Q: What is the target?

A: It is a ChsH2 C-terminal OB-fold domain-containing protein from Thermodesulfobacteriota, possibly just one domain of it. The binder is a nanobody. Every structure and binding outcome here is predicted, and none is measured.

Q: Here are the starting sequences, each numbered sequentially, with no antibody scheme.

Target: MAEISDKDEVLFPELFNVDKEGRVRLVAGYSKESNNWTFPKYLADPVSFSDEVEERLLSPTGELHSFTVVRRSMPEFPVPYALALVDFPEGVRVMAQVETNDPEGLKIGQRMGVTVGTVKKSKDGKDVKSYKFVPVNN

Nanobody: EVQLQASGGGLVQPGGSLRLSCAASGIFIIFYEMSWYRQAPGKQREVVATITRNGDTSYQDSVEGRFTISRDMAKNTVYLQMNSLKPEDTAVYFCNARQKFGDGEEYWGQGTQVTVSS

Here is the predicted structure of the unmutated complex.
């Protein structure tokens, strides 16, 4: 599940939350005026133009829409890895790497949860952690 | 178990400096809004400084320009650098971690005494 220590560098900590039990959920923007969700949160809602946008957690799981296996990337991104688009019930589509030992085995439409894992290496060669998707059993 | 351990208090002369530390265990401070509060004898506990999850800071008017809140994610520790200390800064200082998602989480450290006297 969530594998993070106080020594890890964390990328985009404003975009996800880890509670005291280690559960990971994405942090989105929500406008009560338009009932519109965005990921990430914008300073203003693009539908109503209201600046009354609050942070709210997305559902814990979504549906795998599409993915690709990245085999060439910048040096700090060890390859291969799966990069996925996941549709959440709130109507947002989010891109992230997938935590899996079998990137080729992903199936369109499968349920995906959110976890924390290594997304790149720092210039010092240390792990940089952030949100990732993970296949889940219903 | 979540623990917030505050330290670094002491006795200092007016105009002096102290650095408070709040070491956290059981949580990762990067996911919490971290604050320092203080309570002087006979007064209500009041917020002194806050650092949000995204790193934005805010301060009580009476300490702005003199105090600086910061955090070190590698040490899972929040600091309060207190410069140009005045007798009115004498209080017990407490660190606080808050997360408002779900049912809400809030944790308090045990205080550390700061005394500013000639």
């Amino acid at each position: 599940m969530a594998e993070i220590s106080d020594k890890d560098e964390v990328l985009f900590p404003e975009l996800f939350n880890v509670d005291k039990e280690g559960r990971v959920r994405l942090v989105a923007g929500y406008s009560k005026e338009s009932n519109n969700w965005t990921f990430p949160k914008y300073l203003a809602d693009p539908v109503s133009f209201s600046d009354e946008v609050e942070e709210r957690l997305l559902s814990p799981t979504g549906e795998l829409h599409s993915f690709t296996v990245v085999r060439r990337s910048m040096p700090e991104f060890p390859v291969p890895y799966a990069l996925a688009l996941v549709d959440f019930p709130e109507g947002v589509r989010v891109m992230a790497q997938v935590e899996t030992n079998d990137p080729e085995g992903l199936k369109i439409g499968q349920r995906m949860g959110v976890t924390v894992g290594t997304v790149k290496k720092s210039k010092d060669g240390k792990d940089v952690k952030s949100y990732k998707f993970v296949p889940v059993n219903n | 178990e979540v623990q917030l351990q505050a330290s670094g208090g002491g006795l200092v002369q007016p105009g002096g400096s102290l650095r408070l530390s709040c070491a956290a265990s059981g949580i990762f401070i990067i996911f919490y809004e971290m604050s320092w509060y203080r309570q002087a004898p006979g007064k209500q506990r009041e917020v002194v400084a806050t650092i949000t999850r995204n790193g934005d800071t805010s301060y009580q008017d009476s300490v702005e320009g003199r105090f600086t809140i910061s955090r070190d994610m590698a040490k899972n520790t929040v600091y309060l650098q207190m410069n140009s200390l005045k007798p009115e800064d004498t209080a017990v200082y407490f660190c606080n971690a808050r997360q408002k998602f779900g049912d809400g989480e809030e944790y308090w450290g045990q205080g550390t005494q700061v005394t500013v006297s000639s």

Where is the site?

A: It spans the target's loop residues I4, S5, D6, V10 and K20, helical residues P13 and E14, and strand residues F16, N17, V18, V27, E55, R56 and L57. Each variant is compared with the current lead, initially the starting nanobody.

Q: What does Q to N at position 99, in the binder's CDR3, do?

A: Q99 hydrogen-bonds to target N17. The variant is expected to be about as strong a binder, so the current lead stays. The shorter amide still reaches N17, which may explain the tie.

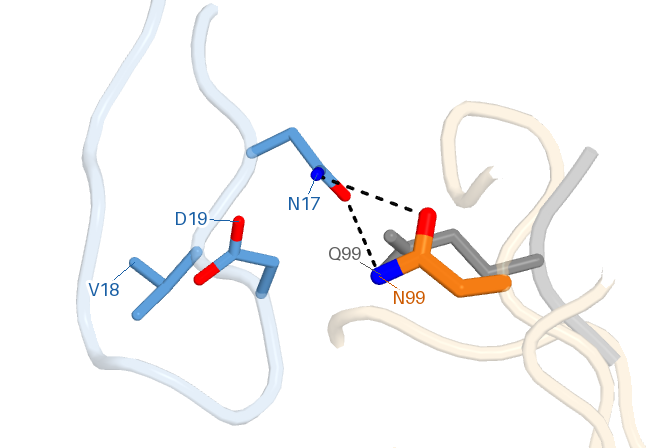
Q to N at position 99 beside target N17, V18 and D19, with the old side chain gray, the new one orange and target residues blue. The close-ups each come from a single predicted structure, whose polar contacts are dashed; the text follows the consensus of the predictions, so the two can differ.

Q: And F to L at position 28, in CDR1?

A: F28 rests against target I4 and S5. With leucine the nanobody is expected to be a stronger binder, and this becomes the current lead. L28 touches I4, S5 and also D6. A smaller, flexible hydrophobic side chain may fit this loop better than a flat ring.

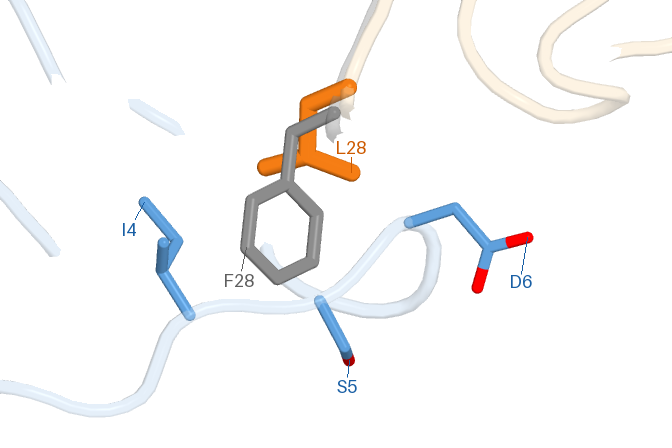
F to L at position 28, with target I4, S5 and D6.

Q: What about G to R at position 104, in CDR3?

A: G104 has no consistent contact with the target. This variant is expected to be a stronger binder and takes over as the current lead, carrying L28 and R104. R104 has no consistent contact either, but binder R53 trades its hydrogen bond to target N17 for one to the E14 backbone, and settles against E14 and V27. The benefit seems indirect, perhaps from a less flexible CDR3 or added positive charge facing an acidic target.

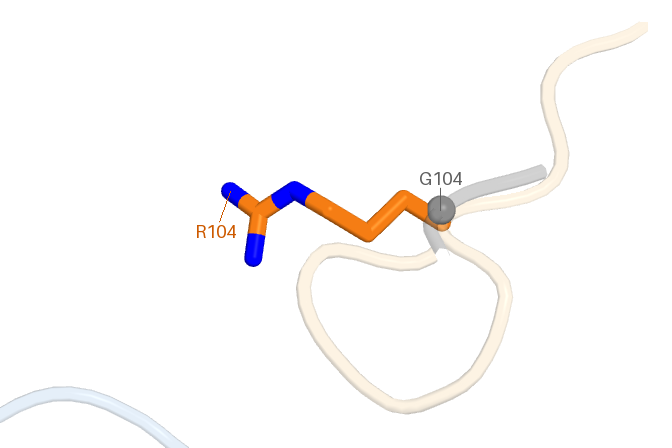
G to R at position 104, the old binder overlaid on the new pose, with no target residue near enough to draw.

Q: How does Y to R at position 32, in CDR1, fare?

A: Y32 makes no lasting target contact. A much weaker binder is expected, and the change is dropped. R32 gains a hydrogen bond to the backbone of target V18, but binder R53 leaves E14 and V27. The tyrosine may help shape the binding surface from behind.

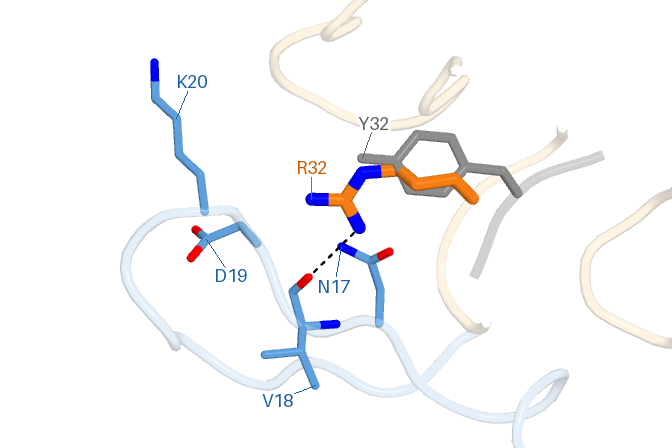
Y to R at position 32, with target N17, V18, D19 and K20.

Q: What happens with Q to N at position 99 now that L28 and R104 are present?

A: Q99 still hydrogen-bonds to target N17. This time the variant is expected to be a far weaker binder, so glutamine stays. N99 bonds to N17 and the V18 backbone, and binder K100 forms a salt bridge with target E55, yet R53 loses E14 and V27. The shorter amide may favor a pose that cost little earlier, before R53 had those contacts to lose.

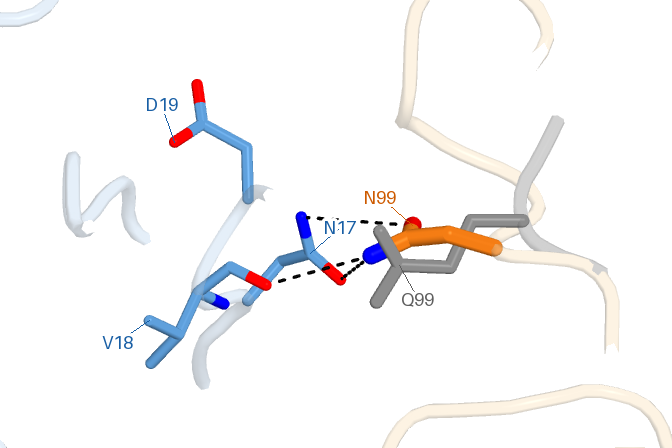
Q to N at position 99, the old binder overlaid on the new pose, with target N17, V18 and D19.

Q: And I to V at position 30, in CDR1?

A: I30 lies against target V10 and P13. The result is expected to be an equally strong binder, more or less, and the current lead keeps isoleucine. V30 holds P13 but not V10, which suggests the V10 contact adds little.

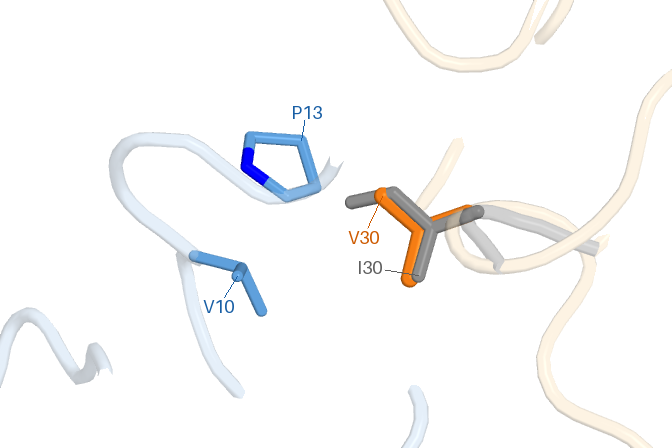
I to V at position 30, with target V10 and P13.

Q: What about F to Y at position 101, in CDR3?

A: F101 sits against target N17, V27, E55 and L57. Tyrosine is expected to make a much weaker binder and is not kept. Y101 touches the same residues, but binder R53 loses E14 and V27, and binder D103 nears the like-charged target D19. The added hydroxyl may suit the greasy V27 and L57 poorly, or disturb R53, which shares V27 and E55 with this ring.

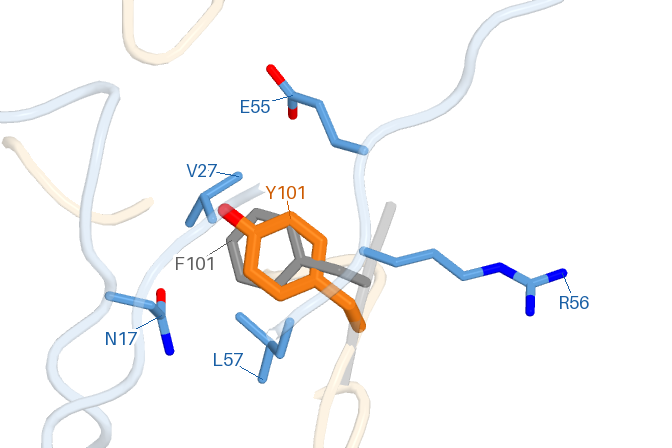
F to Y at position 101, with target N17, V27, E55, R56 and L57.

Q: What does G to D at position 102 do?

A: G102, also in CDR3, only grazes target L57. The variant is expected to be a weaker binder, so glycine remains. D102 finds no regular partner, and binder R53 shifts from E14 and V27 to N17. The loop may need glycine's flexibility here, or negative charge may be unwelcome on this acidic surface.

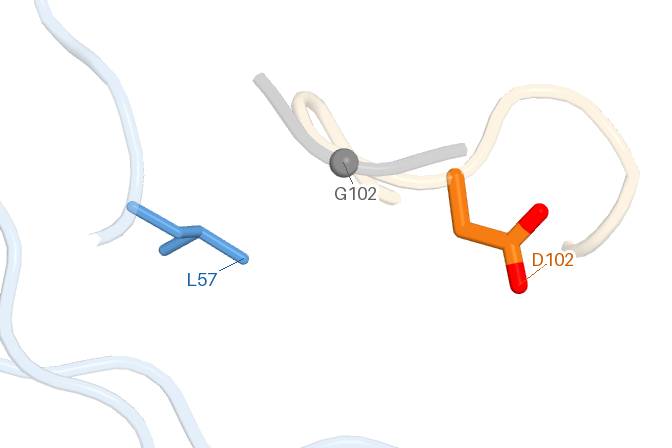
G to D at position 102, with target L57.

Q: And L to H at position 28?

A: L28 contacts target I4, S5 and D6. Histidine is expected to give a far weaker binder, and the current lead stands. H28 keeps I4 and D6 but loses S5, while binder D103 approaches target D19. A polar ring is probably a poorer partner for the hydrophobic I4.

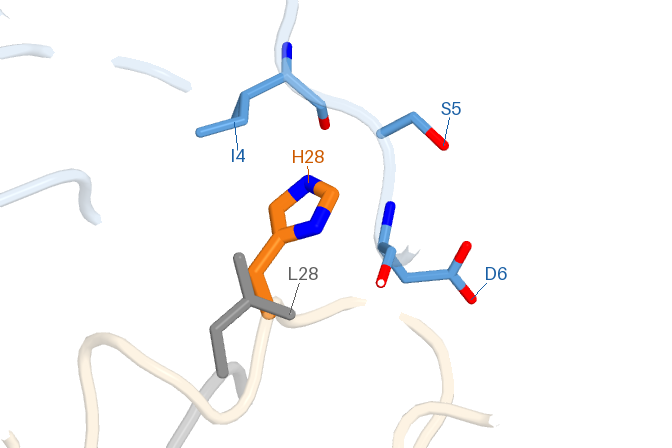
L to H at position 28, with target I4, S5 and D6.

Q: How about F to H at position 101?

A: The phenyl ring covers target N17, V27, E55 and L57. Its replacement is expected to yield a much weaker binder and is set aside. H101 hydrogen-bonds to E55 and still touches L57, but gives up N17 and V27, and binder R53 loses E14. Together with tyrosine, this suggests the spot favors a wholly nonpolar ring.

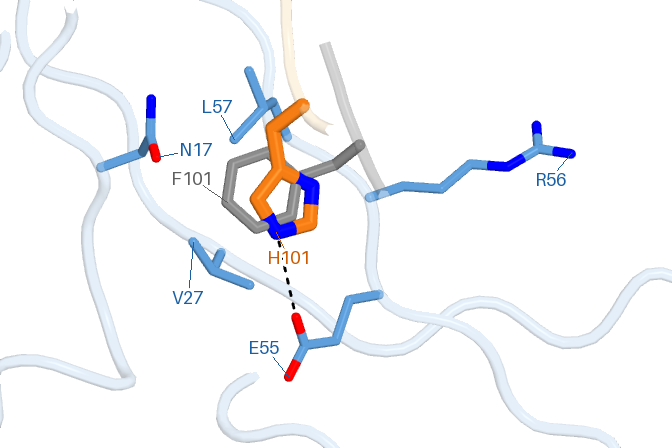
F to H at position 101, with target N17, V27, E55, R56 and L57.

Q: What does E to D at position 105, in CDR3, change?

A: E105 just brushes target K20. The variant is expected to be a comparable binder, leaving the current lead in place. D105 has the same charge and the same glancing contact, so length seems to matter little here.

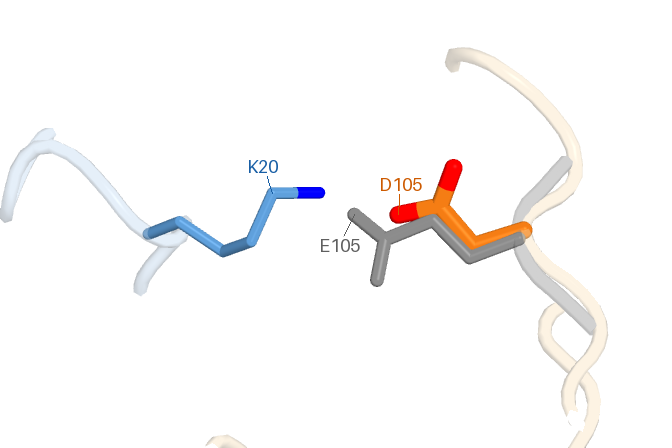
E to D at position 105, with target K20.

Q: And L to R at position 28?

A: Leucine lies along target I4, S5 and D6. With arginine, a far weaker binder is expected, so leucine stays. R28 forms a salt bridge with D6 but leaves I4 and S5. Such a charge pair competes with water and apparently cannot repay the lost packing.

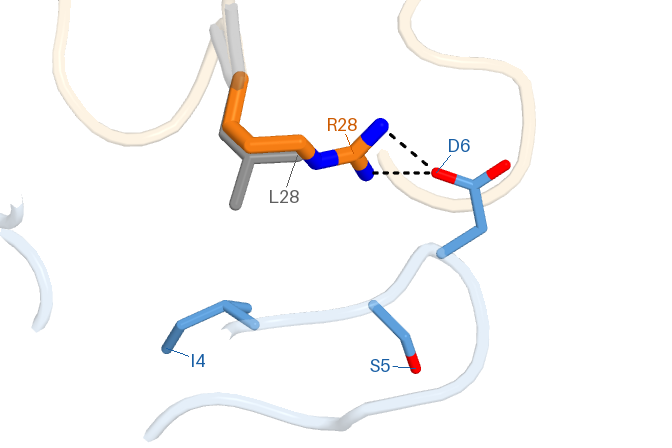
L to R at position 28, with target I4, S5 and D6.

Q: What about L to F at position 28, with R104 present?

A: The change again starts from leucine against target I4, S5 and D6. It is expected to produce a weaker binder and is not carried forward. F28 touches all the same residues, so reaching D6 does not explain leucine's advantage. Shape is the likelier reason.

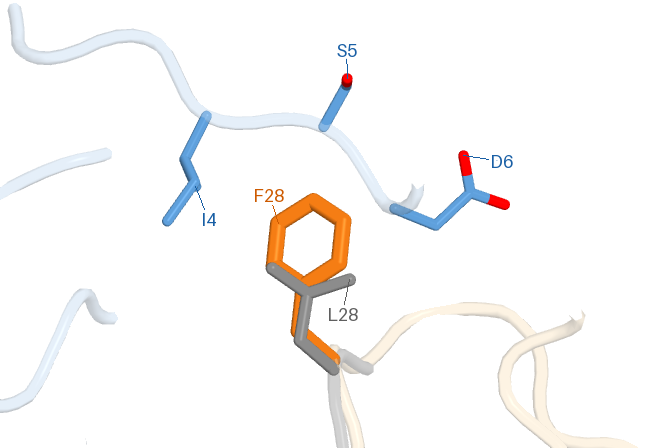
L to F at position 28, with target I4, S5 and D6.

Q: How does R to K at position 53, in CDR2, fare?

A: R53 hydrogen-bonds to the backbone of target P13 and E14, rests on E14 and V27, and forms a salt bridge with E55. The lysine variant is expected to be a much weaker binder and is discarded. K53 bonds to the P13 and F16 backbone, without the packing or the salt bridge. Charge alone seems insufficient, since arginine's broad, flat tip can serve several partners at once.

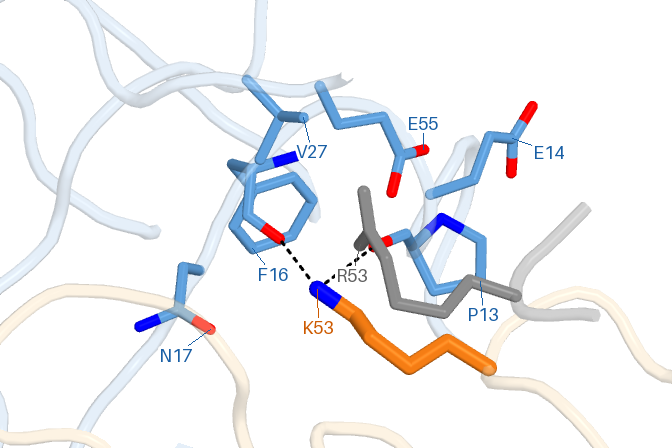
R to K at position 53, with target P13, E14, F16, N17, V27 and E55.

Q: And R to N at position 53?

A: Arginine links target P13, E14, V27 and E55. Asparagine is expected to leave a far weaker binder, so R53 stays. The prediction finds no reliable placement for this variant, so its contacts cannot be read. A short, neutral amide presumably lacks both the reach and the charge.

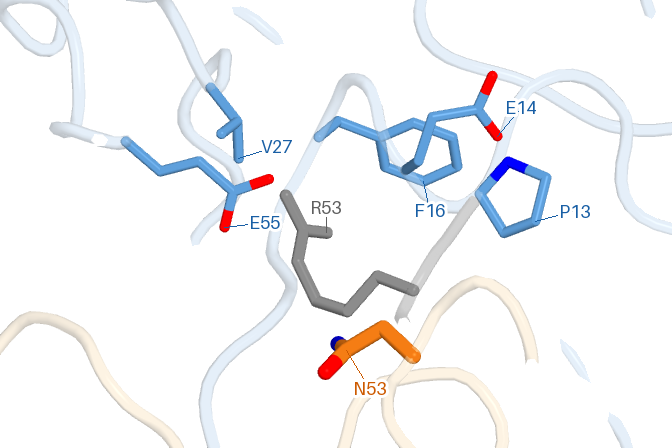
R to N at position 53, with target P13, E14, F16, V27 and E55.

Q: What about R to W at position 53?

A: The change removes the same side chain bridging target P13, E14, V27 and E55. Here too a much weaker binder is expected, and the current lead holds. The pose is again too uncertain to interpret. Tryptophan is large and flat, but cannot supply arginine's charge or its array of hydrogen-bond donors.

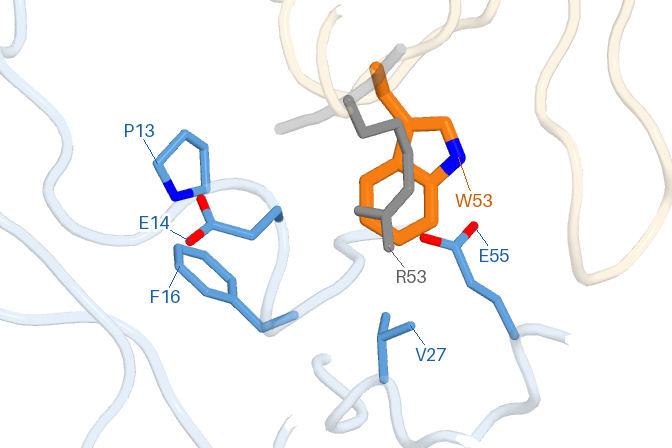
R to W at position 53, with target P13, E14, F16, V27 and E55.

Q: What does N to L at position 54, in CDR2, do?

A: N54 leans on target E14. This variant is expected to be a far weaker binder and is left behind. L54 still touches E14, but binder R53 no longer rests on it, and binder D103 moves near target D19 while pairing with target R23. Leucine may be a poor neighbor for the charged E14, or asparagine may support the CDR2 turn.

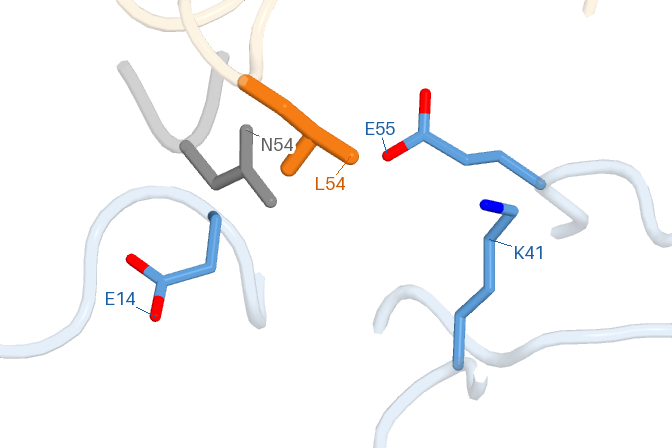
N to L at position 54, with target E14, K41 and E55.

Q: And L to E at position 28?

A: L28 sits on target I4, S5 and D6. Glutamate is expected to make a much weaker binder, so the current lead is unchanged. E28 keeps no dependable contact, and binder R53 loses E14 and V27. Its charge is probably repelled by D6 and offers nothing to I4.

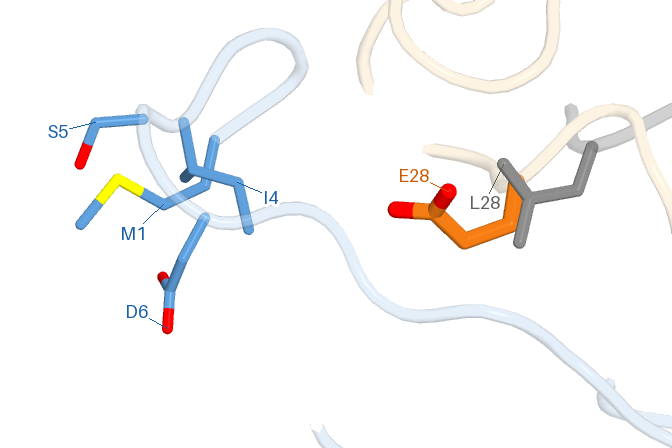
L to E at position 28, with target M1, I4, S5 and D6.

Q: Which design is best overall?

A: The one with F to L at position 28 and G to R at position 104. It is expected to be a much stronger binder than the start, though its modelled interface is only moderately confident.

Final sequence: EVQLQASGGGLVQPGGSLRLSCAASGILIIFYEMSWYRQAPGKQREVVATITRNGDTSYQDSVEGRFTISRDMAKNTVYLQMNSLKPEDTAVYFCNARQKFGDREEYWGQGTQVTVSS

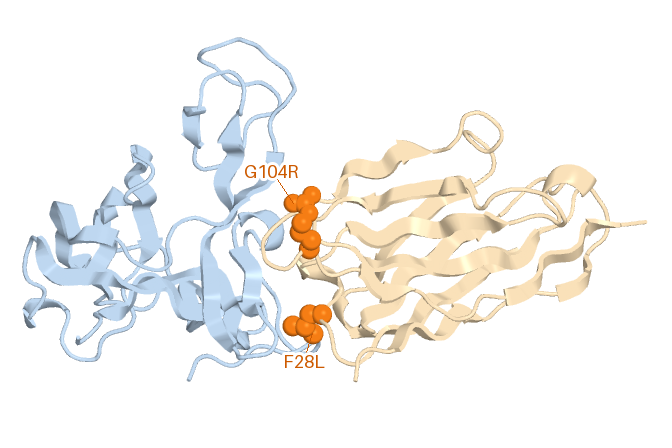
The final complex, target pale blue and binder pale orange, with the changed side chains at positions 28 and 104 as orange spheres.

Q: What does this target want from a binder?

A: The predictions favor arginine at binder position 53, joining the target's P13 and E14 backbone to V27 and E55, with asparagine beside it at 54. They favor phenylalanine at 101 over V27 and L57, leucine at 28 against I4, S5 and D6, and glutamine at 99 bonded to N17. Binder F31 on target F16, N17 and V18, binder N76 on target D6 and binder Y107 on target K20 also form part of the modelled interface, but no variant tests them.

Binder R104 and Y32 appear to help indirectly, and glycine is preferred to aspartate at 102. Valine at 30 and aspartate at 105 are tolerated. The predictions argue against polar or charged side chains at 28, polar rings at 101, and changes that pull R53 away from target E14 and V27, even when they add a hydrogen bond or salt bridge elsewhere.